# Reading the interface of a minibinder for a PRC-barrel protein

The binder covers a surface of a PRC-barrel domain-containing protein made up of an exposed strand edge, the loop that follows it, and a short helix near the N-terminus.

Target sequence: MPVTFGREIINREVHDVADDRLGIVTDFTIDIDSGQITNILVMIESDINPQLLPWPTVNGLLSVPVEEIDSVGKVIKLSE

Starting minibinder, 87 residues: SPKKTVRVIEELGAVVFFLLTAEGEEYPLRVPYDLPKGPETPAEAEARRAALRRKVLTAFRNHPRFAKHDSEAEMEKVATEYLGVPQ

Here is the predicted structure of the unmutated complex.
Amino acid sequence: MPVTFGREIINREVHDVADDRLGIVTDFTIDIDSGQITNILVMIESDINPQLLPWPTVNGLLSVPVEEIDSVGKVIKLSE
Amino acid sequence: SPKKTVRVIEELGAVVFFLLTAEGEEYPLRVPYDLPKGPETPAEAEARRAALRRKVLTAFRNHPRFAKHDSEAEMEKVATEYLGVPQ
Repeated sequence: MPVTFGREIINREVHDVADDRLGIVTDFTIDIDSGQITNILVMIESDINPQLLPWPTVNGLLSVPVEEIDSVGKVIKLSE
Repeated sequence: SPKKTVRVIEELGAVVFFLLTAEGEEYPLRVPYDLPKGPETPAEAEARRAALRRKVLTAFRNHPRFAKHDSEAEMEKVATEYLGVPQ
């Protein structure tokens, strides 16, 4: 599938720049004016302390701006 | 105006849209859909996606909070970002 929609990324694994698994995408947010996805919300691995990550949590989920995504393939790879 | 965002949550057999205001209020809209009974051809999968897109847009238009606060163009943008462009 060459085109990726928001629905297609739900349940996809998220890996950091070192290819360590951070978690899975559960939700995303859309800015209504632009129609662009702004953040993915990631349920992180239970052994990861979210306070050590550079992104805030929202209702227990890690909120990662889409600008931090390096690639979207079988996994979502972050640039950090 | 305040920034408006929509959080999109996929459930088994439904999608839920939450309109988030700058004040932190959430206005949920749940759109149920049928699941495929088995493997689908690409054409069948596309038809299901198109049907869900229409259901989502109808639900937006009929929801008193989304309809009051969002234009048709904004609703189309959200549906397109969630499901892609229509065929």

The binder's first strand pairs with the target's backbone at F28 and I30, while its third helix lies across target G6, R7, I30 and I37. Every statement about binding here rests on a prediction, with structures and outcomes alike computed rather than measured. Each variant is made from the best design so far, the incumbent, and compared with it.

## 1. V6Q + E26L

What do V6Q + E26L, in the binder's first and third strands, do to binding?

Result: The pair is predicted to weaken binding greatly. V6 hydrogen-bonds to the backbone of target I30 and rests against target I32, whereas E26 only grazes target N59. The variant has no reliable placement. Polar glutamine beside a hydrophobic patch is a plausible cause, but neither change is isolated.

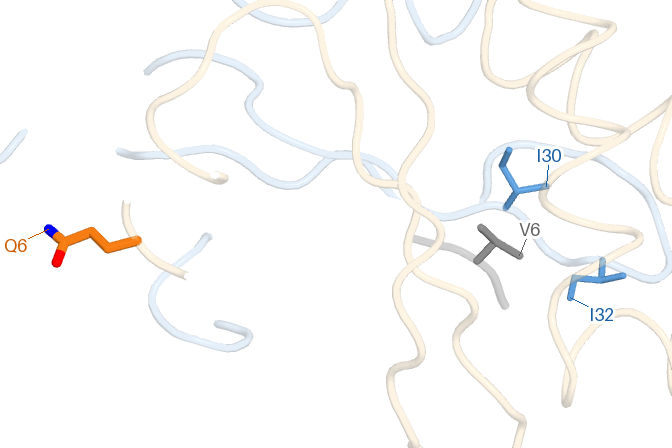
V6Q overlaid on the earlier pose, with the old side chain gray, the new one orange, and target I30 and I32 blue. Throughout, dashed lines are the polar contacts of just the one model drawn; the text goes by what most predictions agree on, which may be fewer bonds.

## 2. K77Q + Y82W

How does the design respond to K77Q + Y82W in its third helix?

Result: Binding is predicted to weaken. K77 hydrogen-bonds to the backbone of target D33, and Y82 holds target R7 through hydrogen bonds and packing. Glutamine lacks lysine's charge and tryptophan lacks tyrosine's hydroxyl, so either loss could matter; the new contacts are uncertain.

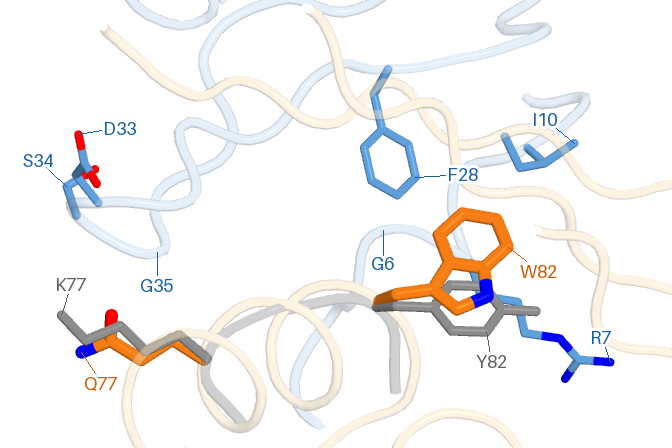
K77Q + Y82W near target R7, F28, D33 and G35.

## 3. I9E

What follows when I9E puts an acid on the first strand?

Result: This change is predicted to strengthen binding, and it enters the incumbent. Like isoleucine, glutamate lies against target D27, but it brings two negative charges close together. The contacts do not explain the gain.

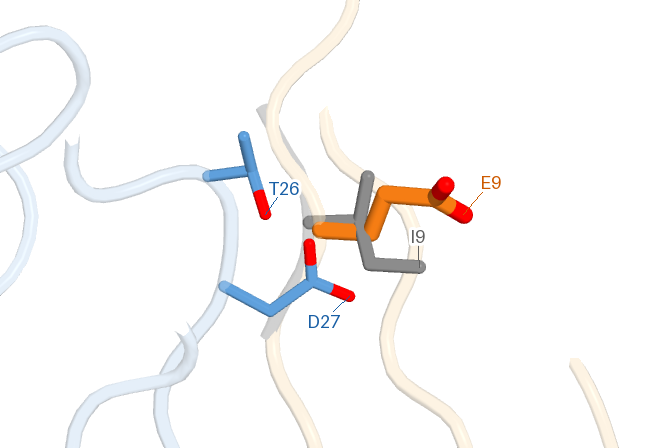
I9E beside target T26 and D27.

## 4. V8R

How does V8R, one position earlier on that strand, fare?

Result: It is predicted to weaken binding sharply. V8 pairs with the backbone of target F28 and presses against that aromatic residue. No dependable pose emerges with arginine, whose length and charge probably suit this nonpolar site poorly.

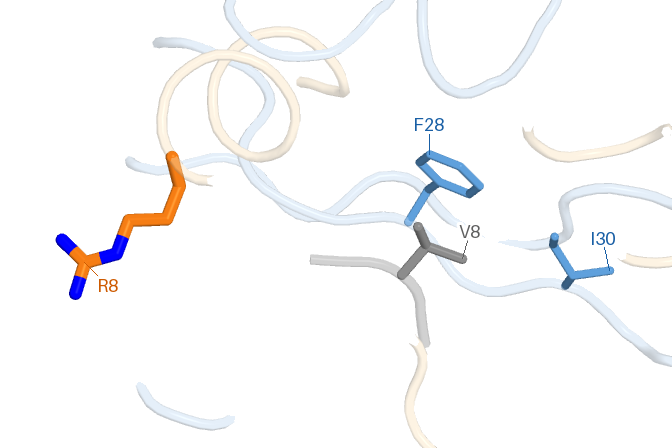
V8R overlaid on the earlier pose, with target F28 and I30.

## 5. E81A

What is the effect of E81A, which shortens a third-helix side chain?

Result: Binding is predicted to strengthen greatly, and A81 is carried forward. E81 touches target I30, G35, Q36 and I37 and hydrogen-bonds to the I37 backbone. Alanine keeps only the I30 contact and a backbone hydrogen bond with target G6. Holding a carboxylate against this largely nonpolar surface may cost more in lost hydration than its contacts repay.

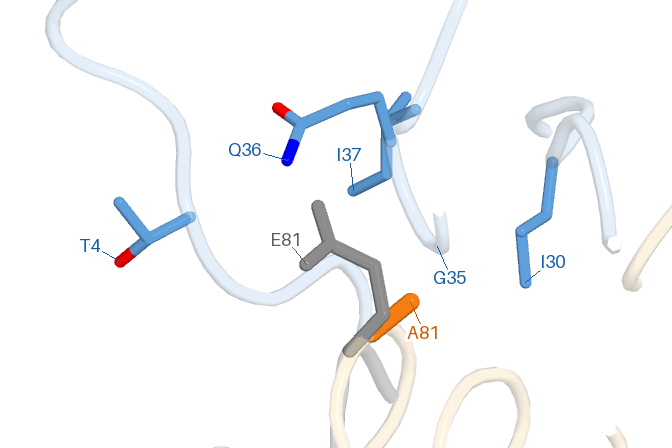
E81A near target I30, G35, Q36 and I37.

## 6. E9R

What happens when E9R reverses the charge at binder position 9?

Result: The reversal is predicted to strengthen binding, giving a new incumbent. Arginine stays against target D27 and replaces the like-charge pairing with a salt bridge. That plausibly explains this step, although charge matching cannot explain why glutamate outranks isoleucine.

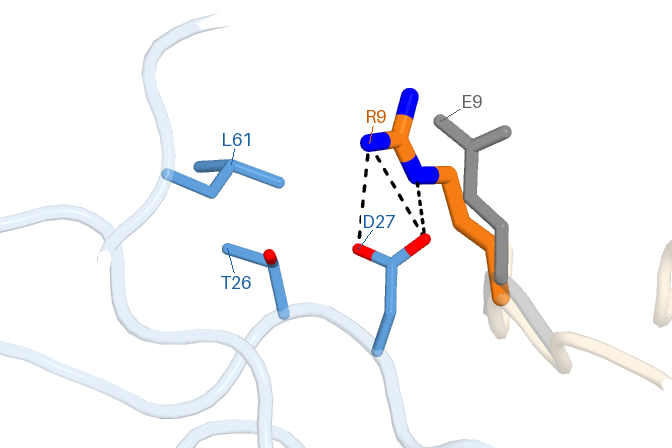
E9R with target T26, D27 and L61.

## 7. K4R

Does K4R, in the loop before the first strand, alter binding?

Result: Predicted binding stays about the same, so the incumbent keeps K4. Both residues touch target I32 and pair with its backbone. Arginine adds a salt bridge to target D33, perhaps worth little because water competes for both charges.

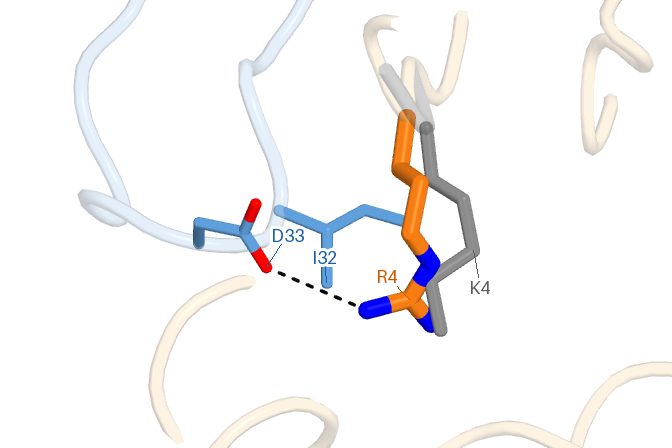
K4R beside target I32 and D33.

## 8. K4R + E11L

What about K4R + E11L, which also replaces a first-strand acid with leucine?

Result: The pair is predicted to leave binding essentially unchanged, and neither change is kept. R4 again bridges to target D33. Binder position 11 has no consistent target contact with either side chain, which may be why its chemistry matters little.

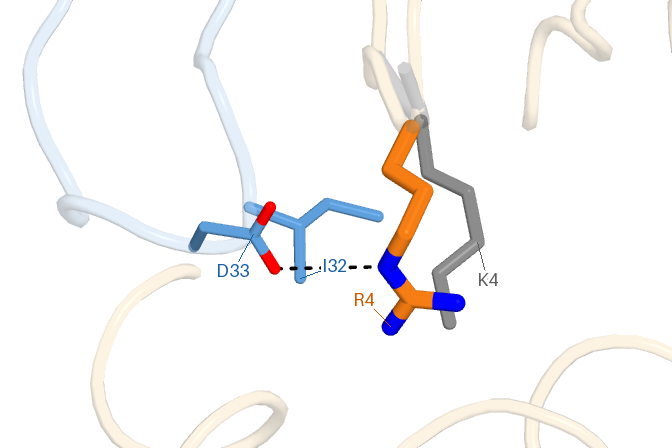
K4R from the double variant, with target I32 and D33.

## 9. E74D

How does E74D, a shorter acid in the third helix, compare?

Result: No clear shift in binding is predicted, and E74 stays. Either acid leans on target I32 and sits near negatively charged target D33, so both the packing and the possible repulsion persist.

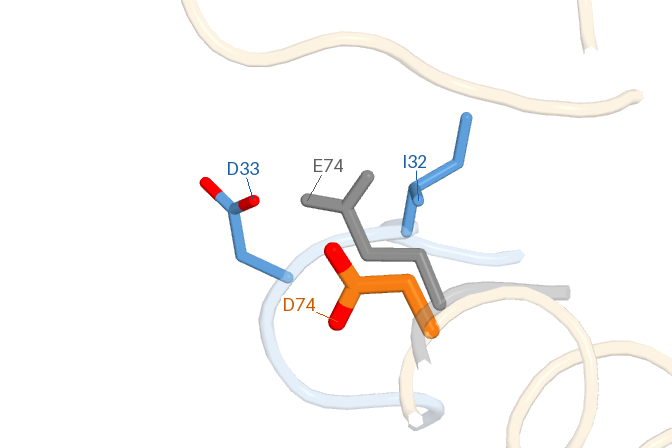
E74D next to target I32 and D33.

## 10. T5F

What does T5F do by placing an aromatic ring on the first strand?

Result: Binding is predicted to hold level, and the change is dropped. Threonine touches target T29, while phenylalanine touches target D31. One contact seems to be traded for another of similar worth.

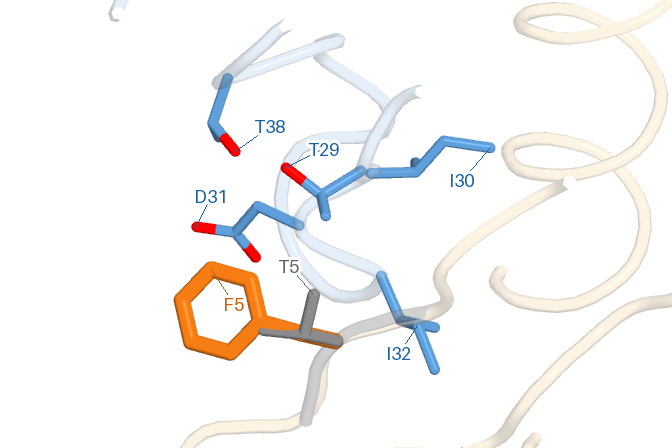
T5F near target T29, D31 and T38.

## 11. V6S

How does a small polar residue, introduced by V6S, fare on the same strand?

Result: Serine is predicted to weaken binding. The backbone hydrogen bond with target I30 and the contact with target I32 both survive, but serine offers less nonpolar surface than valine. A preference for hydrophobic packing here would also fit the variant containing V6Q.

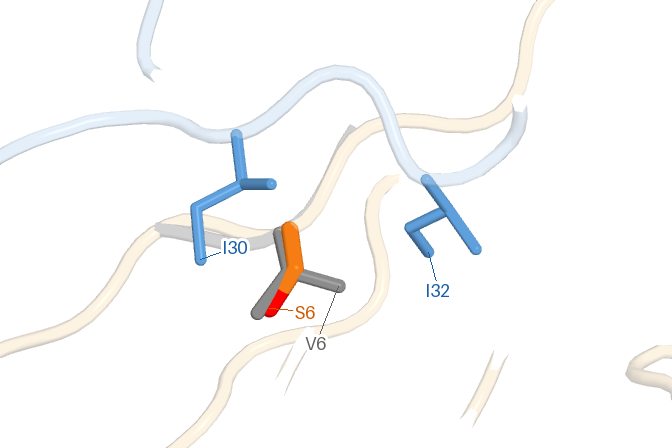
V6S beside target I30 and I32.

## 12. V78A + Y82D

What comes of V78A + Y82D in the third helix?

Result: Together they are predicted to weaken binding severely. V78 only brushes target I30 and I32, whereas Y82 hydrogen-bonds to target R7 and lies against both it and target F28. The variant cannot be placed with confidence. Losing the aromatic ring is a reasonable suspect, though the two effects cannot be separated.

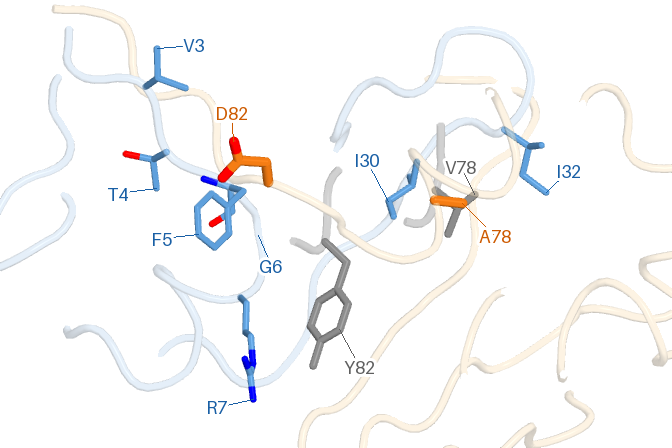
V78A + Y82D overlaid on the earlier pose, with target G6, R7, I30 and I32.

## 13. E10M

What happens when E10M removes a charge from the first strand?

Result: Binding is predicted to weaken. E10 forms a salt bridge with target R7 and touches target I10. Methionine contacts both but cannot form the bridge, and binder Y33 and Y82 each lose a hydrogen bond to target R7. A new backbone bond between Y82 and target G6 apparently fails to make up for the disrupted polar network.

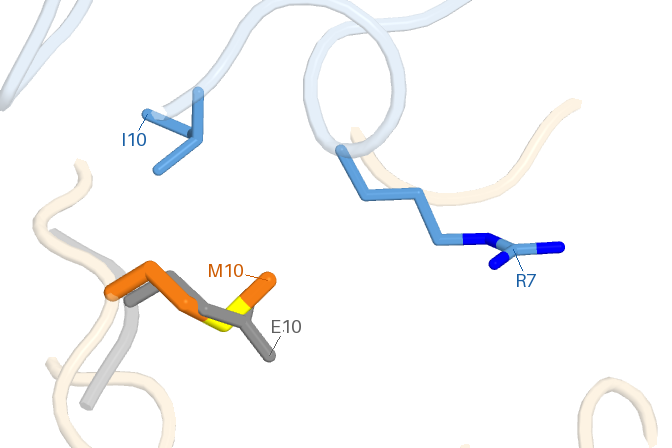
E10M with target R7 and I10.

## 14. R9P + E10R

How do the neighbouring strand changes R9P + E10R affect the design?

Result: They are predicted to weaken binding greatly. The incumbent's R9 and E10 form salt bridges with target D27 and R7, respectively, and the variant has no trustworthy pose. Proline could distort the strand and arginine could repel target R7, but their shares are unknown.

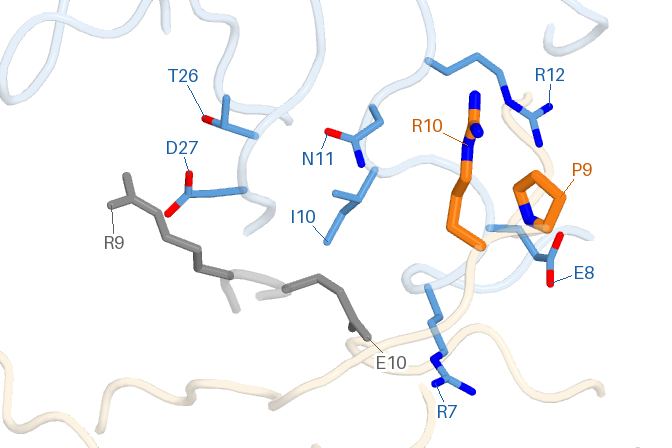
R9P + E10R overlaid on the earlier pose, with target R7, I10, T26 and D27.

## 15. Y33F + V78R

What do Y33F + V78R, in a binder loop and the third helix, produce?

Result: Predicted binding is about the same, and the incumbent stands. Without the hydroxyl, F33 loses the hydrogen bond to target R7 and only skims it. R78, like valine, makes marginal contact with target I30 and I32. Both positions appear tolerant, unless opposing effects cancel.

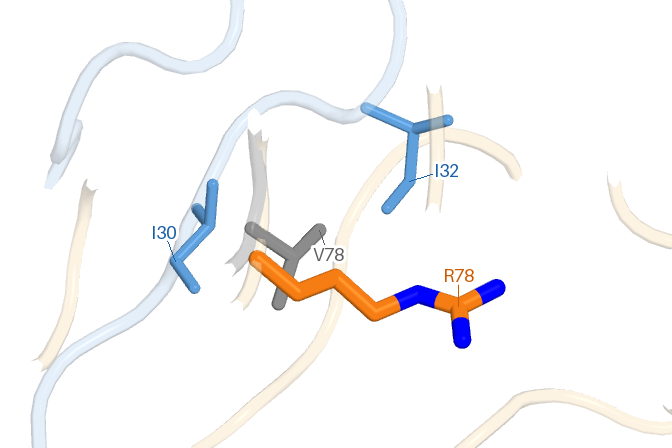
V78R near target I30 and I32.

## 16. R49D

How does R49D, a charge reversal in the first helix, turn out?

Result: It is predicted to make little difference to binding and is not retained. R49 grazes target F5, whereas D49 forms a salt bridge with target R7, which also gains a contact with binder L83. However, that arginine loses its bridge to binder E10 and hydrogen bonds to binder Y33 and Y82. The exchange of partners seems to break even.

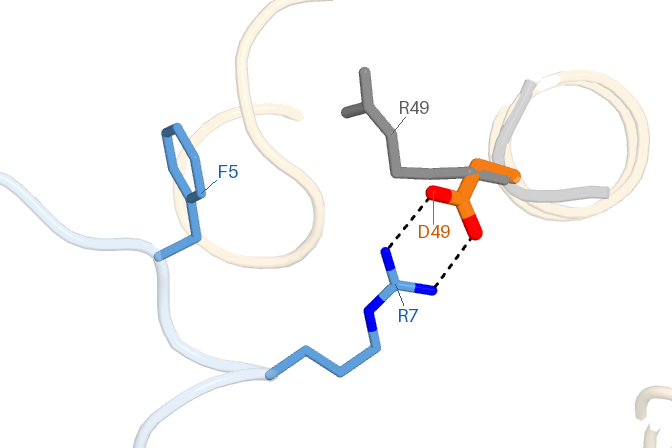
R49D with target F5 and R7.

## 17. K4R + D70M

What is the outcome of K4R + D70M, both in binder loops?

Result: The pair is predicted to strengthen binding, and both changes join the incumbent. R4 bridges to target D33, and M70 settles against target I32, which D70 hardly reaches. Binder T5 and V8 lose contacts with target T29 and I30, respectively. Since K4R alone is neutral, methionine's hydrophobic packing probably makes the difference, though it may depend on R4.

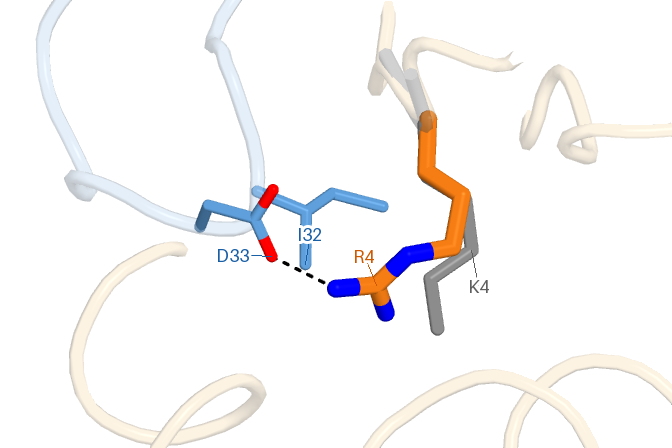
K4R from this pair, beside target I32 and D33.

## 18. V8W

How does a larger hydrophobic residue, introduced by V8W, fare on the first strand?

Result: Tryptophan is predicted to weaken binding sharply. Valine fits against target F28 while pairing with its backbone, but the variant yields no reliable arrangement. Taken with V8R, this suggests that the site has little room for a large side chain, charged or not.

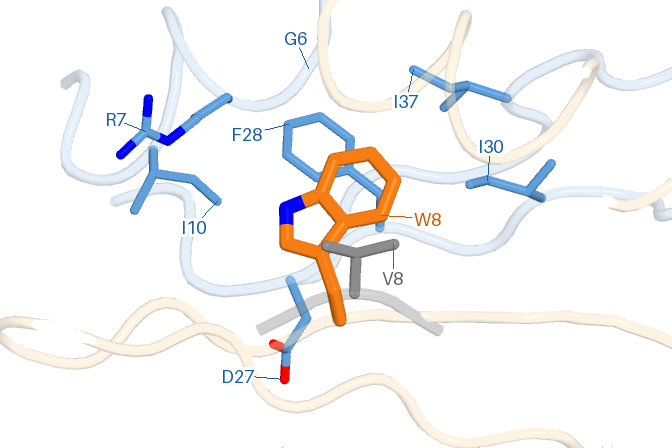
V8W amid target R7, I10, F28, I30 and I37.

## What this target wants from a binder

The best design overall carries K4R + I9R + D70M + E81A, a combination predicted to strengthen binding greatly over the start.

Final sequence: SPKRTVRVREELGAVVFFLLTAEGEEYPLRVPYDLPKGPETPAEAEARRAALRRKVLTAFRNHPRFAKHMSEAEMEKVATAYLGVPQ

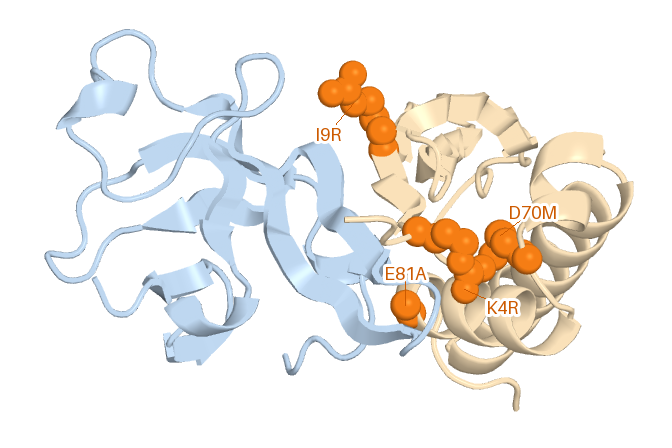
The final complex, with the target pale blue, the binder pale orange, and side chains that differ from the start as orange spheres.

The predictions favor a binder whose positions 4, 6 and 8 pair with the backbone of target I32, I30 and F28. Compact, nonpolar valine is the best residue tried at binder positions 6 and 8. Beside them, complementary charges do best: arginine at 9 for target D27, and glutamate at 10 for target R7, which binder Y82 also holds. Small alanine is preferred to glutamate at binder position 81, against target I30. Methionine at 70, tested only alongside arginine at 4, appears to suit target I32.

The predictions disfavor bulk at binder position 8, a polar residue at 6 and loss of the acid at 10. Replacing Y82 or putting proline at 9 also looks risky, though that evidence comes only from paired changes. A new salt bridge need not improve predicted binding, particularly when it displaces existing partners.